The target was a VRR-NUC domain-containing protein from Acetobacteraceae.

Target sequence: MMMRRHRPIQQRESALHTHIWEALQTLLPSDCLAWSVENNNLGPIRGKSHVARGCIAGVPDLHILYRGRLLLIELKIPTGRLTPKQQEFLANARHCGAPTAVCRSLEDVVAFLKEQGVRLKGAL

Starting nanobody, numbered sequentially along its chain: QVQLVESGGGLVQPGGRLRLSCAASGFTFTSFIFQWYRQSPGTERELVAAISRDGRETDYGDSVKGRFTISRDNAKTTVYLEMNSLKPEDTATYYCSAESMTPSYWGRGTQVTVSS

Co-folded model of the target and the binder:
């Protein structure tokens, strides 16, 4: 019997990421520039090459530039927690003055953006 | 001040049961997810169980799935780990951890020993 649980965690995070990204295309005002970062599942050889060019483990999935500030959002499934590399990056980013959040739903993302003063489109 | 206090550990025979508790204070309990981790001497800390903020989603380590149940009681601000069918391999210090939109908090741990 195959345990299907091993595969769903990454798929569940990917599905959450896609869902949130699609919603943000509707919700973000024109003074936000957003993008996703793929910072992750490289093998050892490709991982070494990326590190040599300055790619950093633990960089958040979602970046939003808003009025000169970089808002950093790590996405997790509802039961997911930060890895040590993610914790380290977020702590360093906060030390440098970047607002950060760990978001486990679209509601979390919306709340964070509102806290940062972003005027989202629609009646949210 | 944030505090996580584990209790309910002890010595139990193989096949036995224990219920661990993690009493939480100093923060808005319902804003946090919780996990149980365990660590035996000479090993890395491993995830045992996790529960979402509303309690509707849970995840388990493969070695405990079907035997352990995580739950939370928002009125008592307490997280539980019901451990059934205990095996000597379950012997470890068990830690409660909490995480919100900001980085996480850890308890000091409670010892569980399973031996004949």
């Amino acid at each position: 019997m195959m345990m299907r649980r091993h595969r769903p965690i990454q798929q569940r995070e990917s599905a959450l990421h896609t869902h949130i990204w699609e919603a943000l295309q509707t919700l973000l005002p024109s003074d936000c520039l957003a993008w996703s970062v793929e910072n992750n599942n490289l093998g050892p050889i490709r991982g070494k090459s990326h590190v040599a060019r300055g790619c950093i483990a633990g960089v958040p999935d979602l970046h939003i530039l808003y009025r000169g500030r970089l808002l950093l959002i790590e996405l997790k499934i509802p039961t997911g927690r930060l890895t040590p590399k993610q914790q380290e990056f977020l702590a360093n980013a906060r030390h440098c003055g970047a607002p950060t959040a760990v978001c486990r739903s679209l509601e979390d993302v919306v709340a964070f953006l509102k806290e940062q003063g972003v005027r989202l489109k629609g009646a949210l | 001040q944030v505090q996580l206090v584990e209790s309910g550990g002890g010595l139990v025979q193989p096949g036995g049961r224990l219920r661990l508790s993690c009493a939480a204070s100093g923060f808005t309990f319902t804003s946090f997810i919780f996990q149980w981790y365990r660590q035996s001497p000479g090993t890395e800390r491993e995830l045992v169980a996790a529960i979402s903020r509303d309690g509707r989603e849970t995840d388990y380590g493969d070695s405990v799935k079907g035997r352990f149940t995580i739950s939370r009681d928002n009125a008592k601000t307490t997280v539980y780990l019901e451990m059934n069918s205990l095996k000597p391999e379950d012997t470890a210090t068990y830690y409660c951890s909490a995480e919100s939109m900001t980085p996480s908090y850890w308890g000091r741990g409670t010892q569980v020993t399973v031996s004949s």

All structures and binding effects described here were computed, not measured.

The first candidate changed the binder's Ile33 to Pro in CDR1 and Met101 to Arg in CDR3. Our model suggested that the pair hindered recognition, so the starting design remained the incumbent. Ile33 had rested against the target's Thr79 and Arg104, while Met101 had made a backbone hydrogen bond with target Val102 and packed against Asp108 and Phe112. The candidate could not be placed reliably. Proline may have distorted the backbone, or arginine may have suited the partly nonpolar patch poorly.

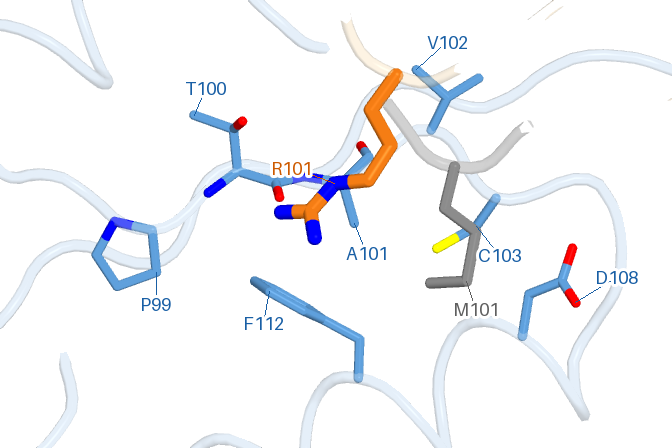
Binder Met101 to Arg, overlaid on the earlier pose near target Val102, Asp108 and Phe112, with the old side chain gray, the new one orange and target residues blue. Dashes in these pictures mark polar contacts in a single prediction; the text counts only contacts that most of the models share.

Next came Ile33 to Ala with Ser104 to Pro in the binder's CDR3. Per the model, these replacements probably impaired recognition severely, and neither was kept. Ser104 had hydrogen-bonded to the target's Arg81. No dependable pose emerged, perhaps because proline lacks that hydroxyl and alanine offers less packing surface than isoleucine.

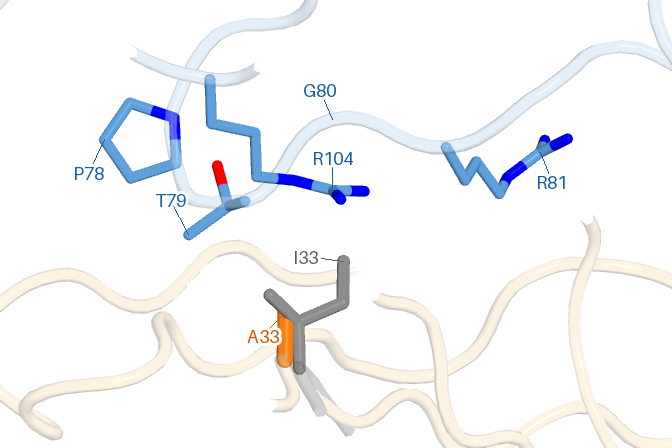
Binder Ile33 to Ala, with target Pro78, Thr79 and Arg104.

Carrying Gln35 to Gly in CDR1 and Glu99 to Trp in CDR3, the binder was predicted to bind far less well than the incumbent. Both original residues had contacted the target's Arg81, and Glu99 had also formed a hydrogen bond to the backbone of target Leu82 and a salt bridge with Arg104. The new complex was uncertain. Removing an amide and a negative charge plausibly left the two target arginines short of partners.

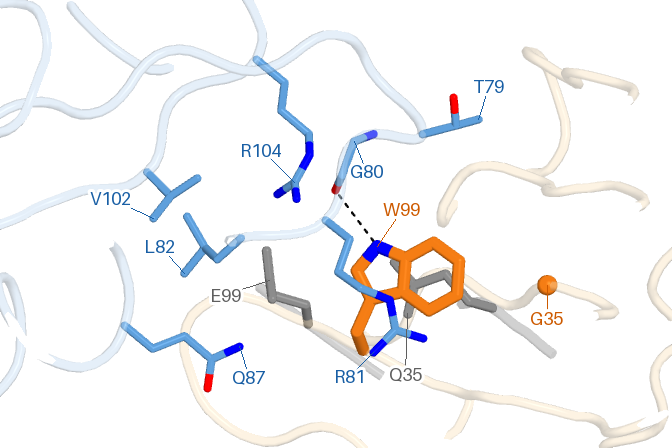
Binder Gln35 to Gly and Glu99 to Trp, with target Arg81, Leu82 and Arg104.

The candidate combining Ile33 to Ser with Ser52 to Trp in CDR2 was classed by the model as strongly affinity-reducing. The binder's small Ser52 had lain against target Pro78, next to the Thr79 touched by binder Ile33. Tryptophan may have crowded this target loop while serine withdrew nonpolar contact, although there was no trustworthy pose to confirm either idea.

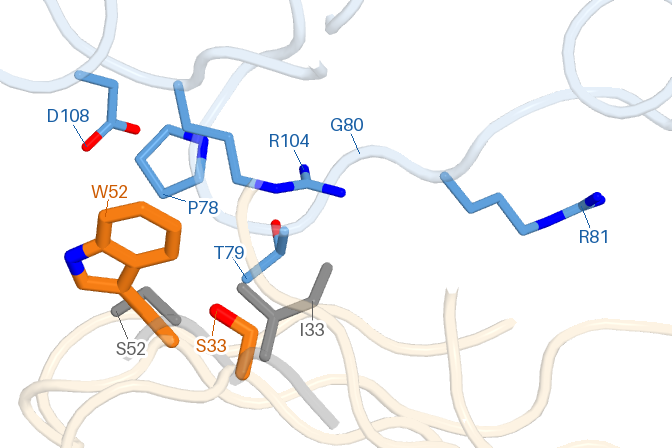
Binder Ile33 to Ser and Ser52 to Trp, with target Pro78, Thr79 and Arg104.

Against the target, the form with Arg53 to Lys and Asp59 to Tyr, both in CDR2, was predicted to perform far worse than the incumbent. Arg53 had formed a salt bridge with target Asp108. Asp59 had formed another with target Arg12 and a hydrogen bond to Thr79. The model found no convincing arrangement for this candidate. Lysine keeps the charge but has less reach, and tyrosine is neutral, so either bridge could have suffered.

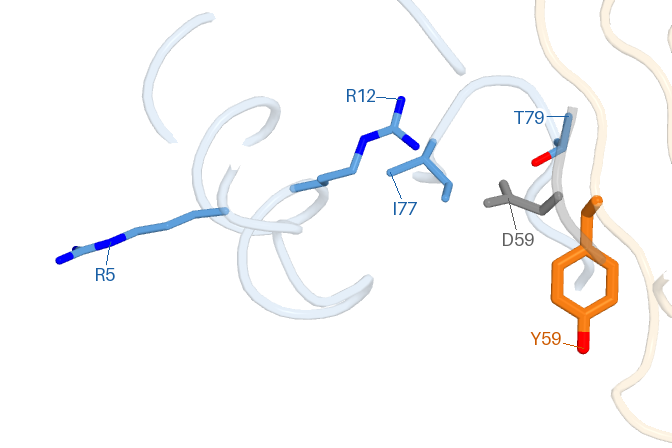
Binder Asp59 to Tyr, with target Arg5, Arg12 and Thr79.

Per the model, binding after Ile33 to Ala alone moved sharply downward from the incumbent's level. The binder no longer had a well-defined position on the target. Because this replacement stood alone, it suggested that the starting design depended on isoleucine's branched hydrocarbon filling the space beside target Thr79 and Arg104.

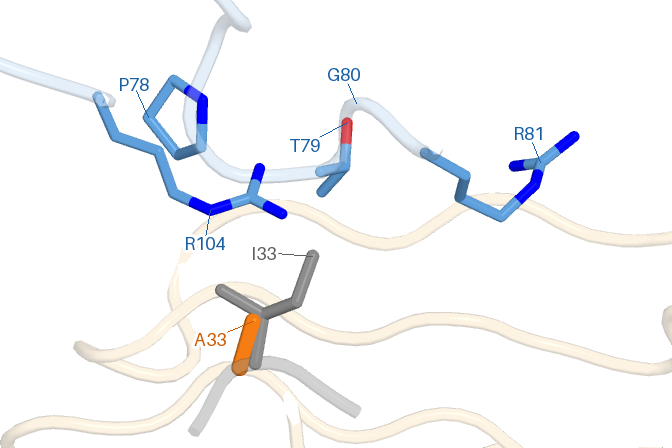
Binder Ile33 to Ala, with target Thr79, Gly80 and Arg104.

Our model suggested that Ser100 to Gly, in the binder's CDR3, enhanced recognition, and this candidate became the incumbent. Serine had hydrogen-bonded to target Arg104 through its backbone, and glycine did the same, so the contacts did not explain the gain. Glycine can adopt backbone angles that strain other residues, which may have eased the fit of the loop.

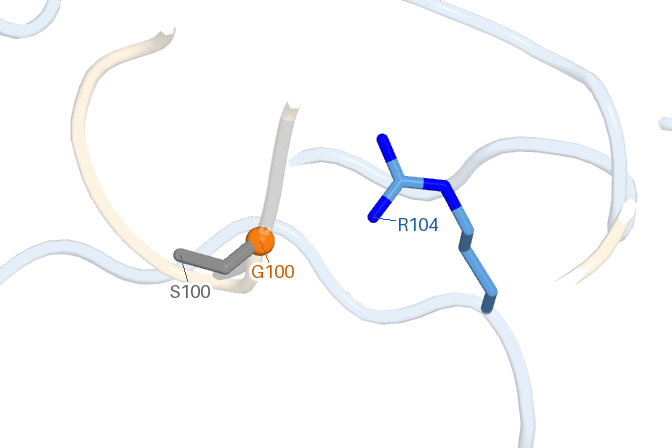
Binder Ser100 to Gly, with target Arg104.

With Gly100 carried forward, the next replacement was Arg53 to Leu. Per the model, it probably impaired recognition greatly. Leucine cannot reproduce arginine's salt bridge to Asp108 on a target helix, and the candidate had no reliable pose. The likeliest reading was that this acidic site needed a positive partner.

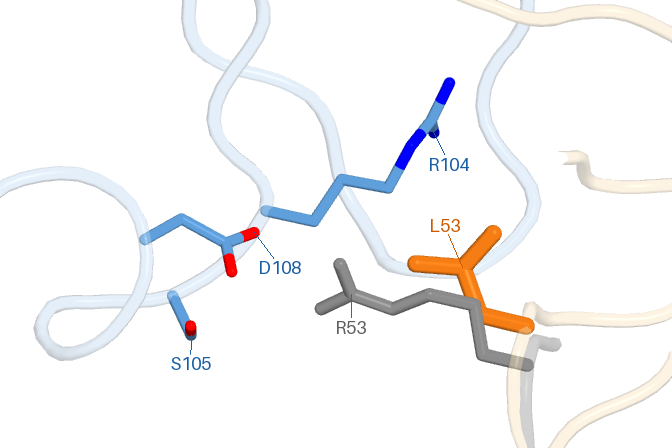
Binder Arg53 to Leu, with target Arg104, Ser105 and Asp108.

Carrying Ile33 to Ser and Ser52 to Trp, now alongside Gly100, the binder was greatly impaired in predicted binding relative to the incumbent. The original contacts with target Pro78, Thr79 and Arg104 again gave way to an uncertain complex. Whatever glycine contributed in CDR3, it did not compensate for this pair.

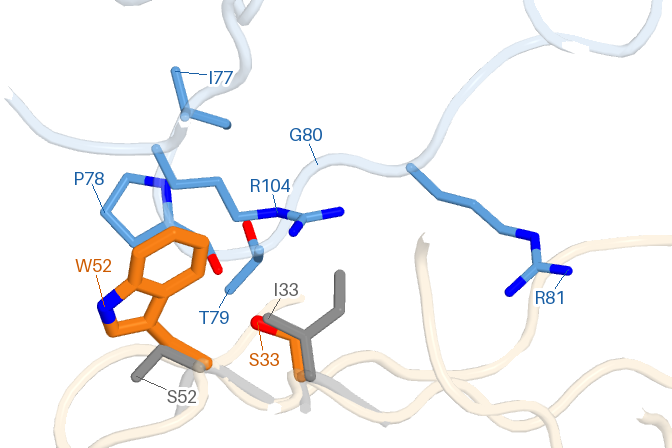
Binder Ile33 to Ser and Ser52 to Trp, overlaid on the earlier pose near target Pro78, Thr79 and Arg104.

For Ile33 to Thr with Met101 to Tyr, the computed classification was strongly affinity-reducing. Threonine keeps isoleucine's branching but would offer target Thr79 and Arg104 a smaller, more polar surface. Tyrosine would put a rigid ring where flexible methionine had fitted against target Asp108 and Phe112. No credible pose was obtained, and either replacement could have been responsible.

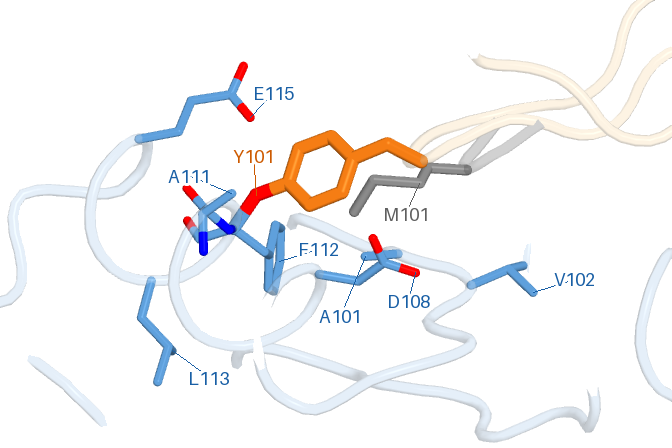
Binder Met101 to Tyr, with target Val102, Asp108 and Phe112.

The form with Ile33 to Ala and Gln35 to Phe was predicted to perform far better than the incumbent, and took its place. Ala33 only grazed target Pro78 and Arg104. Gln35 had hydrogen-bonded to target Arg81 and the backbone of Thr79, whereas Phe35 lay across Thr79, Gly80 and Arg81. Binder Ala50 gained packing against target Thr79, while binder Asp59 lost its hydrogen bond to that residue and binder Trp106 lost contact with target Arg81.

A glycine leaves a loop's backbone exposed, which can suit a flat aromatic ring. Since Ile33 to Ala alone had been very damaging, the ring may have supplied the missing packing while alanine made room for it. Phe35 was never tried alone, so the gain belonged to the pair: a replacement's effect can depend on its neighbors.

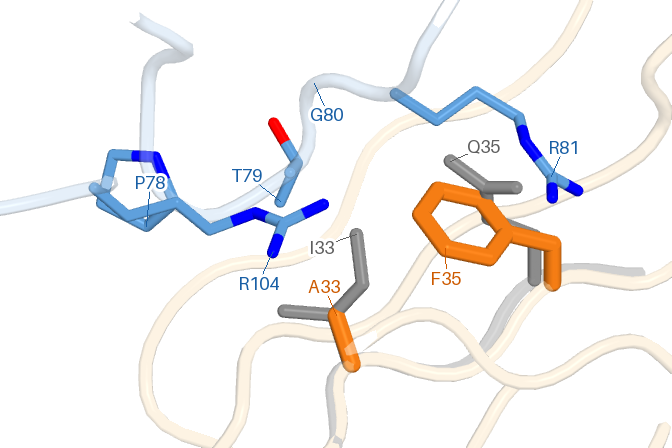
Binder Ile33 to Ala and Gln35 to Phe, with target Thr79, Gly80 and Arg81.

Per the model, binding after Ala33 to Ser moved neither up nor down appreciably, and the incumbent kept alanine. Serine exchanged alanine's faint contacts for a hydrogen bond to the backbone of target Pro78. That bond may merely have repaid the cost of taking the hydroxyl out of water.

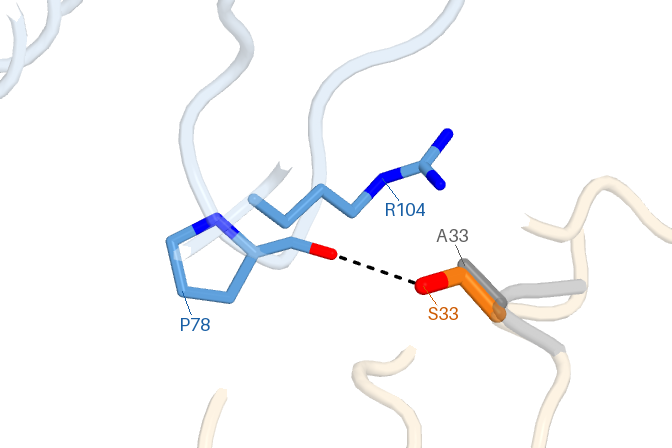
Binder Ala33 to Ser, with target Pro78 and Arg104.

Our model suggested that Glu99 to Tyr with Met101 to Tyr greatly hindered recognition. In the incumbent, Glu99 formed salt bridges with target Arg81 and Arg104 and bonded to the backbone of Leu82, while Met101 still lay against target Asp108 and Phe112. The candidate's placement was unresolved. Lost charge, added bulk or both could have caused the decline.

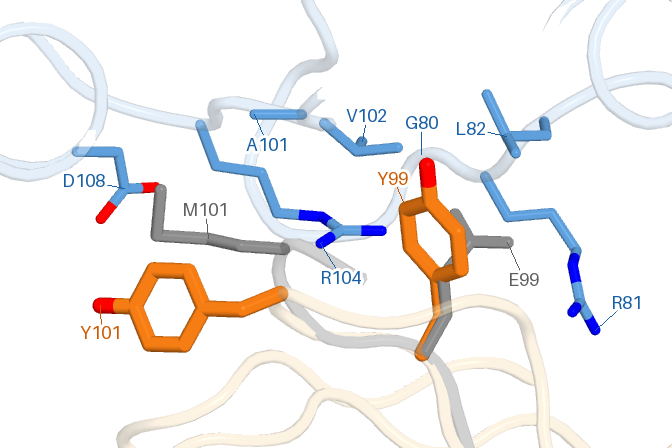
Binder Glu99 to Tyr and Met101 to Tyr, overlaid on the earlier pose near target Arg81, Arg104 and Asp108.

The next candidate changed Thr102 to Tyr and Pro103 to Ser in the binder's CDR3. Per the model, this probably enhanced recognition, and both replacements were carried forward. Neither old residue had touched the target consistently. Tyr102 now packed against target Ala101 and Phe112 and hydrogen-bonded to Glu115, using both its ring and its hydroxyl. Ser103 made no lasting contact, and binder Gly100 lost its backbone bond to target Arg104. The tyrosine contacts offered a plausible explanation, but removing proline might also have helped the loop adjust.

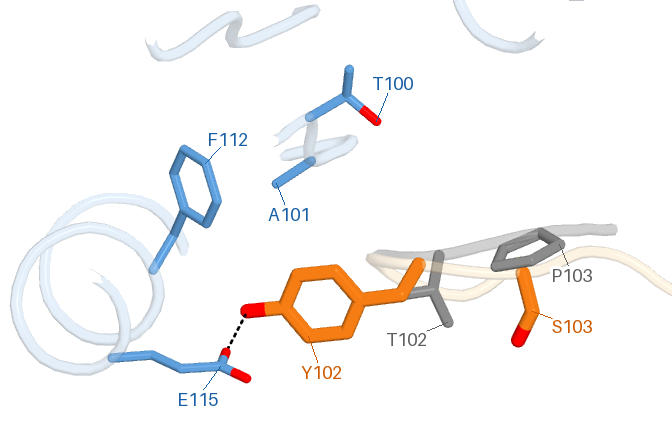
Binder Thr102 to Tyr and Pro103 to Ser, with target Ala101, Phe112 and Glu115.

Carrying Glu99 to Gly, the binder was expected to bind far more weakly than the new incumbent. Glutamate had packed against target Arg81 and Leu82, bonded to the Leu82 backbone and paired with Arg104. Without it, the model could not settle on a pose. This single replacement pointed to the importance of Glu99, though it did not separate charge from packing or loop stiffness.

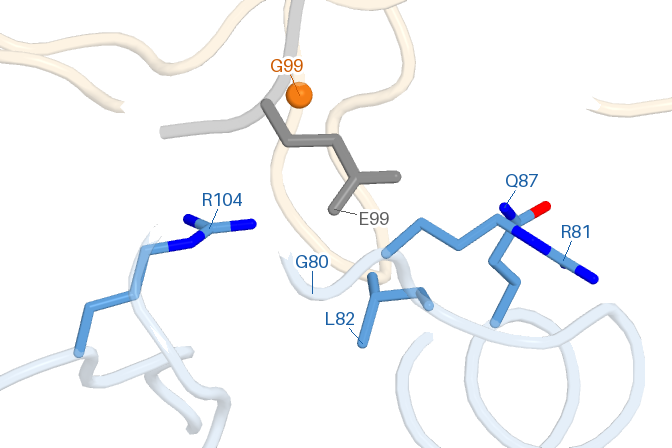
Binder Glu99 to Gly, overlaid on the earlier pose near target Arg81, Leu82 and Arg104.

The model classified Gly100 to Arg as strongly affinity-reducing. Glycine had brushed target Val102 and Arg104, whereas arginine brushed only Val102, and the binder's framework Tyr37 lost its packing against target Arg81. These modest changes did not fully explain so large a drop. The loop may have needed glycine's flexibility, and a positive charge near target Arg104 may have been unwelcome.

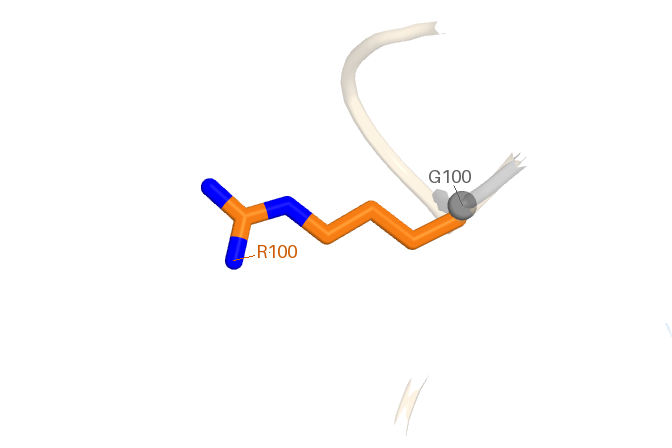
Binder Gly100 to Arg, with no target residue near enough to be drawn.

Against the target, the form with Phe35 to Tyr and Gly100 to Ile was predicted to perform far worse than the incumbent. Tyr35 still packed against target Arg81 but traded phenylalanine's packing on Thr79 and Gly80 for hydrogen bonds to their backbone. Ile100 lacked even glycine's light contacts, and the binder shifted. Its Asp59 gained a salt bridge to target Arg12 and a hydrogen bond to Thr79, and its Ser97 bonded to target Arg81, but its Tyr37, Leu47 and Glu99 all stopped packing against that arginine. The added polar bonds apparently could not offset lost packing or a strained loop, and neither replacement could be blamed alone.

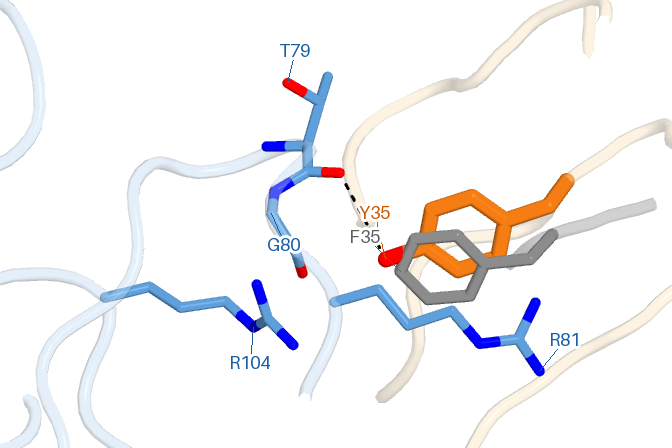
Binder Phe35 to Tyr, with target Thr79, Gly80 and Arg81.

The best design overall carried Ile33 to Ala, Gln35 to Phe, Ser100 to Gly, Thr102 to Tyr and Pro103 to Ser. It was predicted to bind far better than the starting nanobody, and its interface was modelled with confidence.

Final sequence: QVQLVESGGGLVQPGGRLRLSCAASGFTFTSFAFFWYRQSPGTERELVAAISRDGRETDYGDSVKGRFTISRDNAKTTVYLEMNSLKPEDTATYYCSAEGMYSSYWGRGTQVTVSS

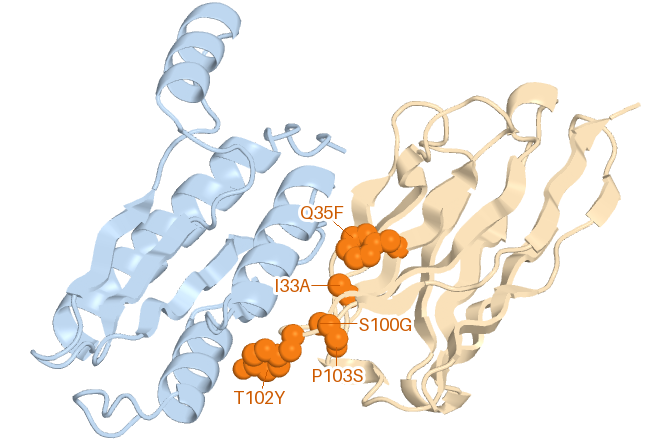
The whole final complex, with the target pale blue, the binder pale orange and side chains that differ from the start as orange spheres.

Taken together, the predictions favored a binder that covered the target loop from Pro78 to Leu82 and reached the nearby strand and helix. On the loop, they favored Phe at binder position 35, paired with a small Ala or Ser at 33. Binder Tyr37 and Leu47 packed against target Arg81, and the small Ala50 and Ser52 of the binder met target Thr79 and Pro78. Complementary charges surrounded this patch: binder Glu99 with target Arg104, binder Arg53 with target Asp108, and binder Glu57, which was never varied, with target Arg12. In CDR3, the preference was for Gly100, Met101 against target Val102 and Phe112, and Tyr102, accompanied by Ser103, reaching target Phe112 and Glu115.

The predictions argued against removing the charged side chains at binder positions 53 and 99, putting a bulky residue at 100, or shrinking 33 without the ring at 35. Trp at 52 and Arg or Tyr at 101 were also suspect, although they appeared only in pairs. Extra hydrogen bonds did not by themselves improve predicted binding, particularly when close packing was lost.